# Fitting a minibinder to the strands and helix of an Mth938-like protein

A phenylalanine on one of the target's strands is the landmark of this site. A tyrosine and an arginine lie close by, and a helix carrying isoleucine, glutamines and histidines completes the surface. The target is an Mth938-like domain-containing protein from Clostridia, and the binder is an 82-residue miniprotein that meets it with two helices.

Target sequence: MVREVRYCFWGKLNVGGSVYDRDVVLMGDEVAPWPREKSHVVSTRDLERVLQYRPELLIFGTGFGERMEVPEEVQRTLTARGISTLVLPTQQACIHYNHHLGRRKVAACLHLFC

Starting binder: NFLGMPNLTRKQLKEFLKEIALLVKKLIELAPELQEELIETYFKIATAFILGEDVKKVSKKAVKFGRSLAKKIKKAEKKKNN

Folding the sequences together gives this model.
């Protein structure tokens, strides 16, 4: 069953009725923890599992303080693999994720804090 | 007083929604039991805005919600001071 985001606010995310209080990756009906090597900078190593999922669209939520950076190098790597990207503040990321559910194979990497 | 009521542009509505988010945070601090209801309502309005629903429609929802928040904050502050 595809699990939509029911709401998203500072430090709190509801997906399919389940509440999360840490950074997550959304991949189809799976919600998994999303740890990063550096707190506010995404690397390709942070994306190994989501790359195995092979989304058509990968959405990054940069936090409610918008402090998480997705370097151009990472975005170029995703483009080279045929993956479209959106880099958005986390609330907008959740809204766009829901919009694409059932339309494209979409995944989201979400920072829930600053 | 509707005489000075602006026709909100999309940009103005975006800024207004930021102000509403701050009121939501404040009310949650004063009345934590309302947290789920307030966050869910805010998310629905933000969704309508981001997905390009009619600006007049979204503005009406945002103004109604903002007025409700202001009333509840005043009430909660009065109770806290008693």
């Amino acid at each position: 069953m595809v699990r939509e985001v029911r709401y998203c606010f500072w430090g709190k995310l509801n997906v399919g009725g389940s509440v999360y209080d840490r950074d997550v990756v959304l991949m189809g009906d799976e919600v998994a923890p999303w740890p990063r090597e550096k707190s506010h900078v995404v690397s390709t190593r942070d994306l190994e599992r989501v790359l195995q999922y092979r989304p058509e669209l990968l959405i990054f939520g940069t936090g409610f303080g918008e402090r998480m950076e997705v370097p151009e190098e990472v975005q170029r790597t995703l483009t080279a693999r045929g993956i479209s990207t959106l880099v958005l503040p986390t609330q907008q990321a959740c809204i766009h994720y829901n919009h694409h559910l059932g339309r494209r194979k979409v995944a989201a990497c979400l920072h829930l804090f600053c | 007083n509707f005489l000075g009521m602006p026709n909100l542009t999309r940009k103005q509505l975006k800024e207004f929604l930021k102000e509403i988010a701050l009121l939501v945070k404040k009310l949650i601090e004063l009345a934590p039991e309302l947290q789920e209801e307030l966050i869910e309502t805010y998310f629905k309005i933000a969704t309508a805005f981001i997905l390009g629903e009619d600006v007049k429609k979204v503005s009406k929802k945002a103004v109604k919600f903002g007025r409700s928040l202001a009333k509840k904050i005043k009430k909660a502050e009065k109770k806290k001071n008693n």

Every structure here is computed, and every effect comes from comparing predicted interfaces rather than from measurement. Mutations are always in the binder, and each variant is judged against the parent, meaning the best design so far.

## Around the rim of the site

What happens with E36M+I50Q, both in the binder's second helix? Predicted affinity decreases. In the parent, E36 hydrogen-bonds to target Y7, while I50 rests against Q92, I95 and H96 on the target's helix. Methionine gives up the carboxylate, and glutamine puts a polar group beside a greasy side chain. Either could hurt, but the variant cannot be placed reliably on the target, so its contacts are unknown.

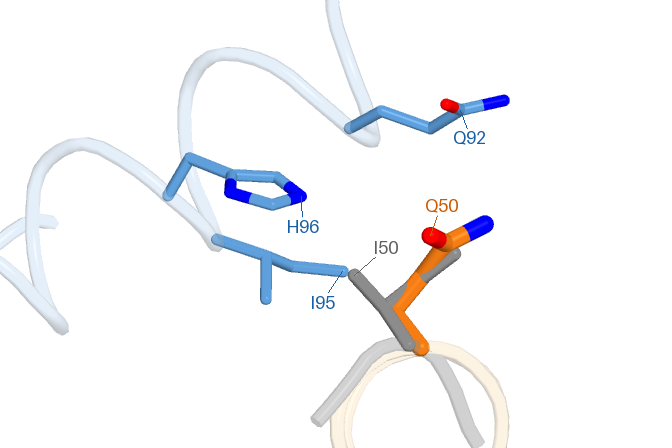
I50Q beside target Q92, I95 and H96, with the old side chain in gray, the new one in orange and target residues in blue. Dashes in these pictures mark polar contacts in a single prediction; some don't hold up in repeat predictions, and the text doesn't count them.

How does L51V fare, one position along? The predicted effect is negative. Binder L51 reaches target I95 and H99, whereas valine keeps no consistent contact. Both side chains are hydrophobic, so the shorter reach of valine is the likely problem.

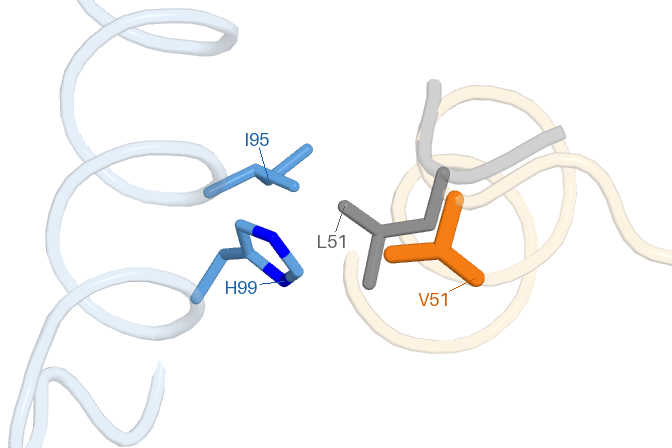
L51V with target I95 and H99.

What about A21I+E36Q, with one mutation in each binding helix? Predicted affinity is lower. Binder A21 only grazes target F9, and isoleucine adds bulk there. Glutamine at 36 removes the charge from the partner of target Y7. The prediction settles on no dependable arrangement, and the two effects cannot be separated.

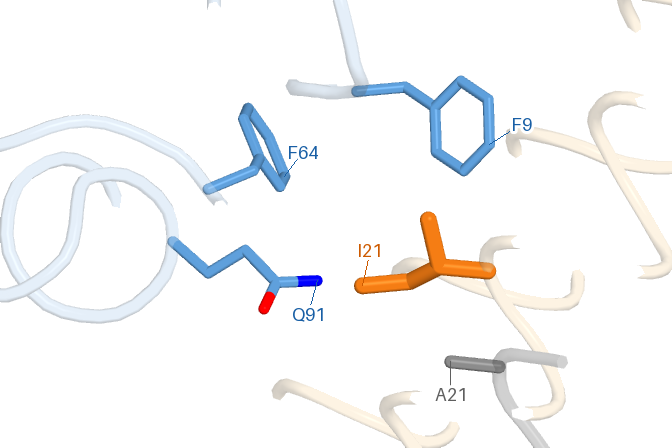
A21I with target F9, F64 and Q91.

## Where the target's strand meets its helix

What does F43Y+T47A do in the middle of the second helix? Predicted affinity decreases. Binder F43 sits between R6, Y7 and C8 on the target's strand and Q91, C94 and I95 on its helix. Tyrosine keeps most of these neighbors and hydrogen-bonds to target N98, but loses C94. Binder A47 still touches target I95, as threonine did. The hydroxyl may be costly to bury, or alanine may cover too little surface.

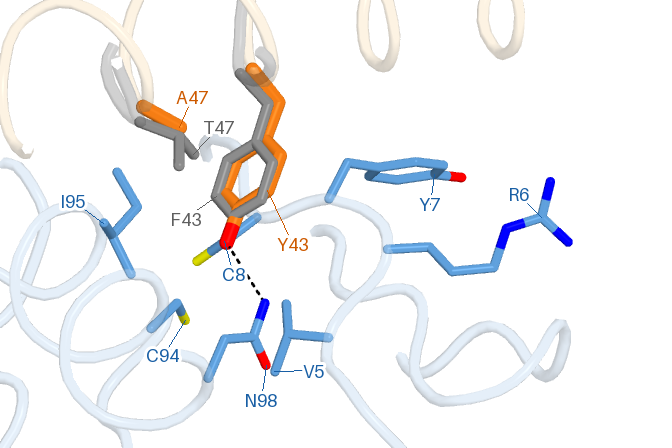
F43Y and T47A with target V5, R6, Y7, C8, C94, I95 and N98.

And F43V+I50W, which shrinks one side chain and enlarges another? Predicted affinity increases, and this variant becomes the parent. Binder V43 retains only target Y7, while W50 lies across target P89, Q92 and I95. Elsewhere, binder K14 and K18 form salt bridges with target E66, and binder L22 meets target W10. Binder E36 loses target Y7, and binder T47 loses target I95. Tryptophan's broad ring plausibly suits this patch, but with so much rearranged, neither mutation can claim the gain alone.

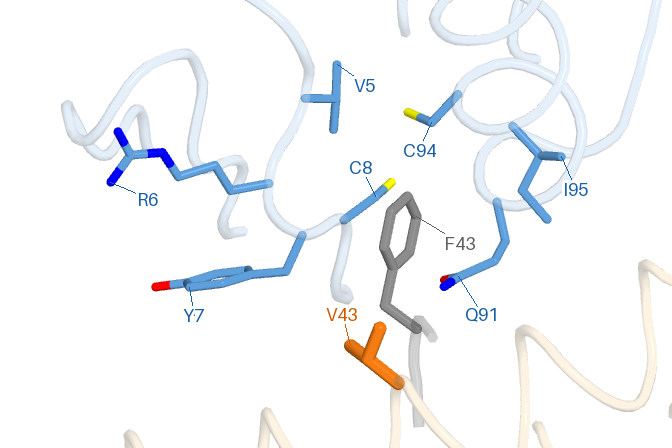
F43V with target V5, R6, Y7, C8, Q91, C94 and I95.

## Along the strand face and across to the helix

How does this parent respond to I39M+L51N? Predicted affinity decreases sharply. Binder I39 lies against the rings of target Y7 and F9, while L51 now only brushes target I95. The mutations bring a more flexible chain to the first position and a polar amide to the second. With no trustworthy model of the complex, the loss cannot be traced to a contact.

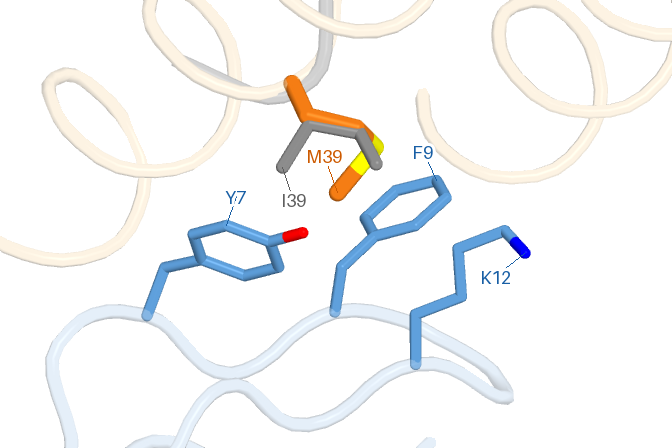
I39M with target Y7, F9 and K12, with the variant laid onto the earlier design's pose.

What comes of Q35E+L51W? The predicted effect is strongly negative. Binder Q35 touches target K12, so a glutamate might be expected to attract that lysine, while tryptophan adds considerable bulk near target I95. The variant finds no reliable placement, leaving it unclear which mutation is responsible.

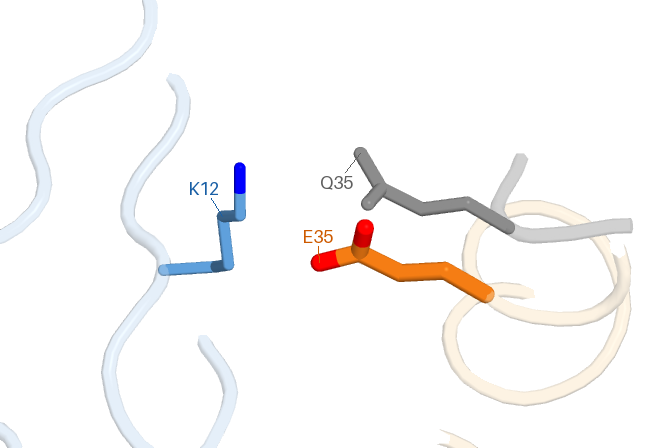
Q35E with target K12.

What does I39M do by itself? Predicted affinity is much lower, and again the complex is too uncertain to read. This mutation alone is therefore enough for a large loss in this parent. With only a small valine at binder position 43, the interface may depend on the compact, branched I39 bracing target Y7 and F9.

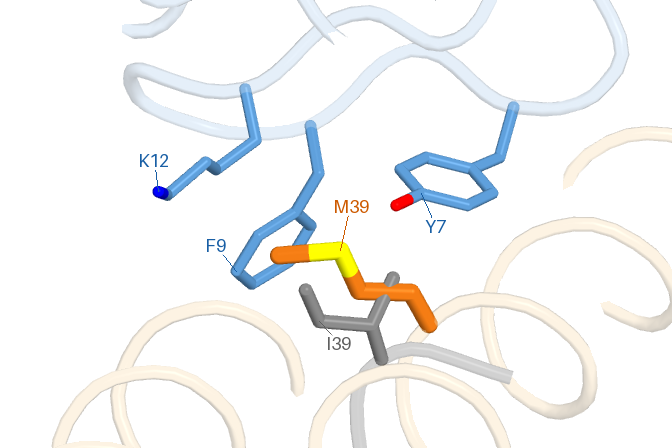
I39M with target Y7, F9 and K12.

What if the same mutation comes as I39M+V43F? Predicted affinity increases, and both mutations are carried forward. The binder shifts, and F43 regains its original neighbors plus target V5. Binder M39 spans target Y7, F9 and K12, and binder E36 hydrogen-bonds to target Y7 and N14. The salt bridges to target E66 and the contact between binder L22 and target W10 disappear.

This variant differs from the previous one only at position 43, so phenylalanine makes the difference when methionine is present. Its ring probably anchors the helix well enough to accommodate a flexible neighbor.

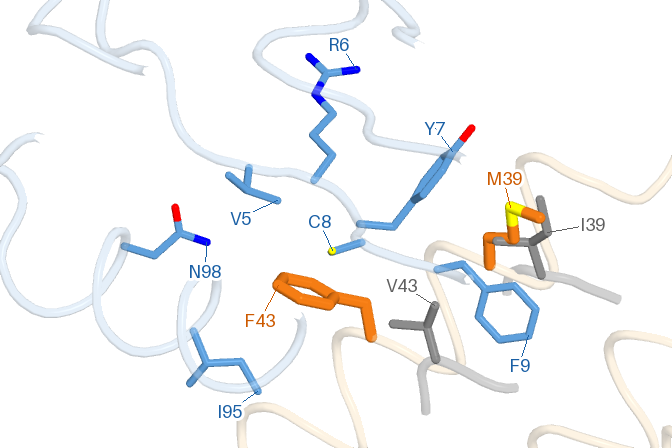
V43F and I39M with target V5, R6, Y7, C8, F9, I95 and N98.

## The flanks of the central phenylalanine

How does L51N fare on its own? The predicted effect is negative. In this parent, binder L51 once more reaches target I95 and H99, but asparagine hardly meets even I95. As with valine, the position seems to miss leucine's nonpolar reach.

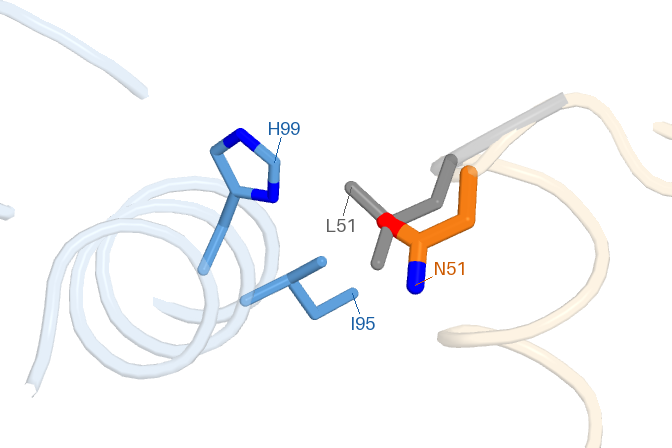
L51N with target I95 and H99.

What is the effect of K25R+E40Q? Predicted affinity is essentially unchanged, and the parent stays. Binder K25 lies along target F9 and W10, while arginine keeps only F9. At binder position 40, glutamate and glutamine both just skim target R6 and Y7. Binder Q35 also loses target K12. These peripheral contacts appear to contribute little.

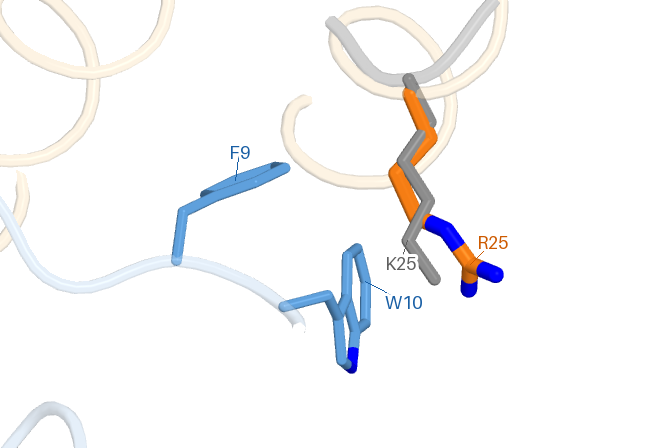
K25R with target F9 and W10.

What about two isoleucines, E40I+T47I? Predicted affinity is lower. Binder I40 gains contact with target Y7, and I47 meets target I95 as threonine did. Binder W50 picks up target P89, and binder K14 pairs with target E66. However, binder F43 loses target V5 and Q91, and binder Q35 loses target K12. The added hydrophobic bulk may nudge the central ring out of position.

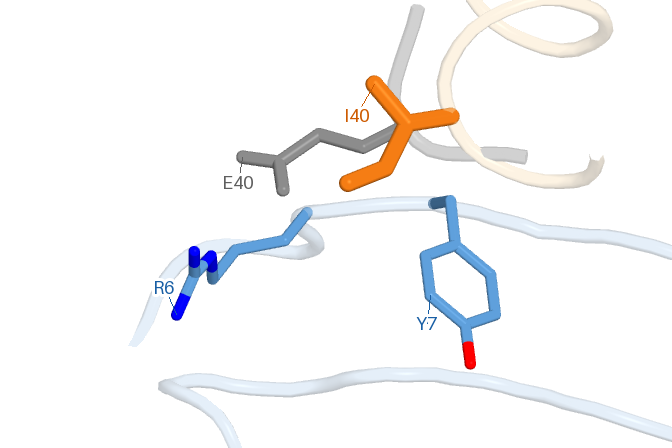
E40I with target R6 and Y7.

Where does M39N lead? Predicted affinity stays about level, so methionine remains. Binder N39 touches target Y7 but no longer F9 or K12. Binder V24 and Y42 also lose target F9, and binder K25 loses target W10, while binder E40 moves against target R6 and Y7. That new contact may compensate, and with F43 in place, position 39 does not seem to require a hydrophobic residue.

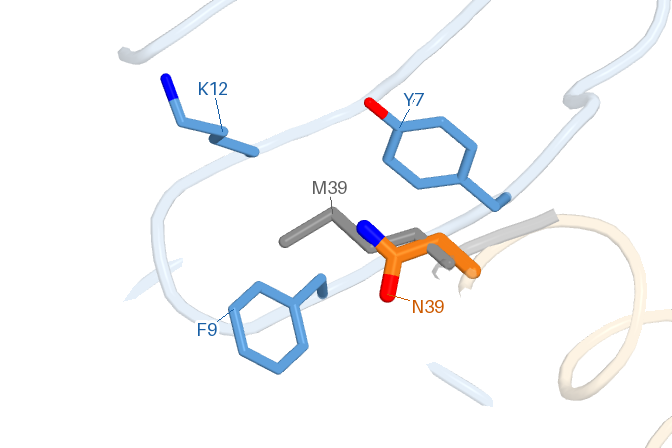
M39N with target Y7, F9 and K12.

## Polar groups at the edges of the interface

What does L51Y do at the far end of the second helix? Predicted affinity decreases. The tyrosine keeps target I95 and H99 and adds target H96, including a hydrogen bond. Across the interface, though, binder K25 loses target W10, binder Q35 loses target K12, and binder E36 loses its bond to target N14. The larger ring may tilt the binder, trading distant contacts for local ones.

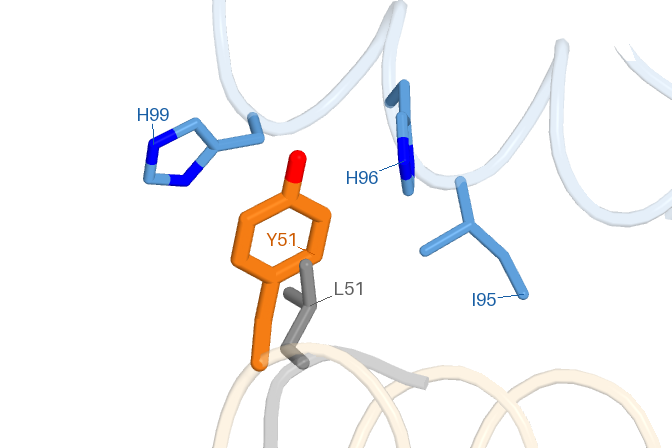
L51Y with target I95, H96 and H99.

How does Y42Q fare, next to the central phenylalanine? The predicted effect is positive, and this variant becomes the parent. Binder Y42 rests against target F9. Glutamine preserves that contact and adds a hydrogen bond to target Q91, although binder Q35 loses target K12. The slimmer side chain seems to suit a spot between a ring and a polar group, offering its carbons to one and its amide to the other.

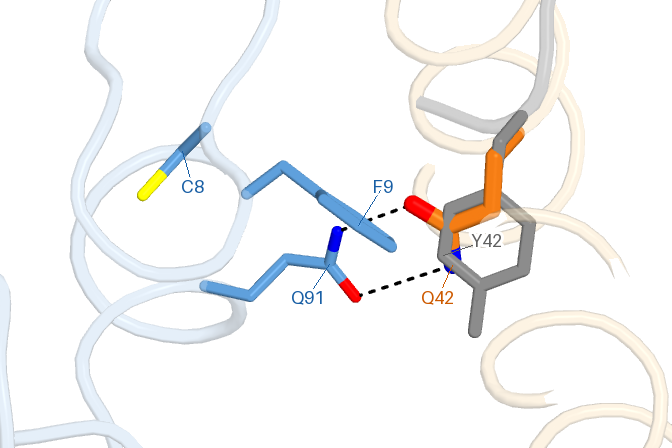
Y42Q with target C8, F9 and Q91.

What follows from A21P+E40D? Predicted affinity is lower. In this parent, binder E40 forms a salt bridge with target R6, whereas the shorter aspartate only grazes R6 and Y7. Proline, like alanine, makes scant contact with target F9, and it may strain the binder's first helix. Binder Q42 gains a hydrogen bond to the backbone of target C8, and binder A46 meets target Q91, but these evidently fall short of compensating. Either mutation could explain the loss.

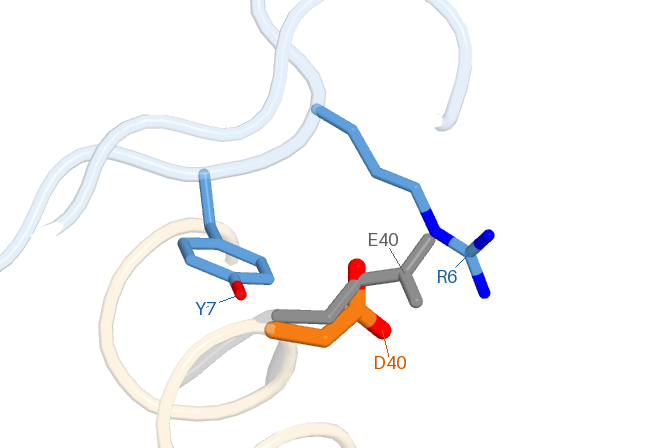
E40D with target R6 and Y7.

## What this target wants from a binder

The best design overall carries I39M+Y42Q+I50W. Its predicted affinity is far higher than that of the starting binder, and its interface is modelled with confidence.

Final binder: NFLGMPNLTRKQLKEFLKEIALLVKKLIELAPELQEELMETQFKIATAFWLGEDVKKVSKKAVKFGRSLAKKIKKAEKKKNN

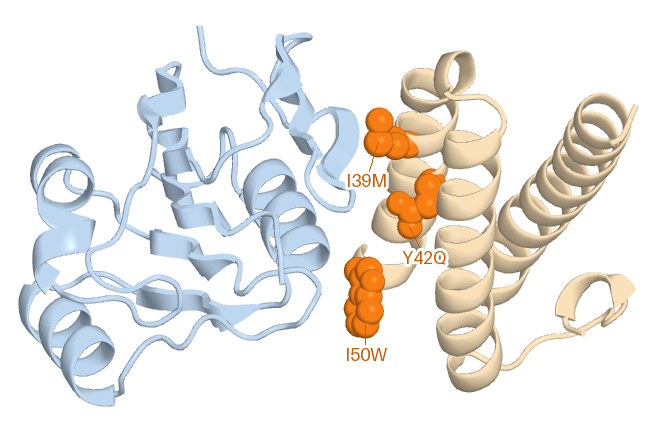
The whole final complex, with the target in pale blue, the binder in pale orange and side chains that differ from the start as orange spheres.

The predictions favor a phenylalanine at binder position 43, wedged between the target's strand and helix. Valine works there in one arrangement, but that arrangement does not tolerate I39M. Against target I95, the favored set is binder T47, W50 and L51. Leucine outperforms valine, asparagine and tyrosine at 51, while the case for T47 and W50 rests on paired mutations.

Target F9 is cradled by binder V24, K25, I28, M39 and Q42, with glutamine preferred over tyrosine at 42, where it also bonds to target Q91. Position 39 accepts methionine or asparagine when F43 is present. Binder E36 hydrogen-bonds to target Y7 and binder E40 pairs with target R6, though neither was mutated alone, and glutamine at 40 was tolerated in an earlier parent.

The predictions argue against shortening or enlarging L51, against pairing a flexible residue at 39 with a small one at 43, and against adding isoleucines at both 40 and 47. A new local contact is worth having mainly when the rest of the interface stays seated.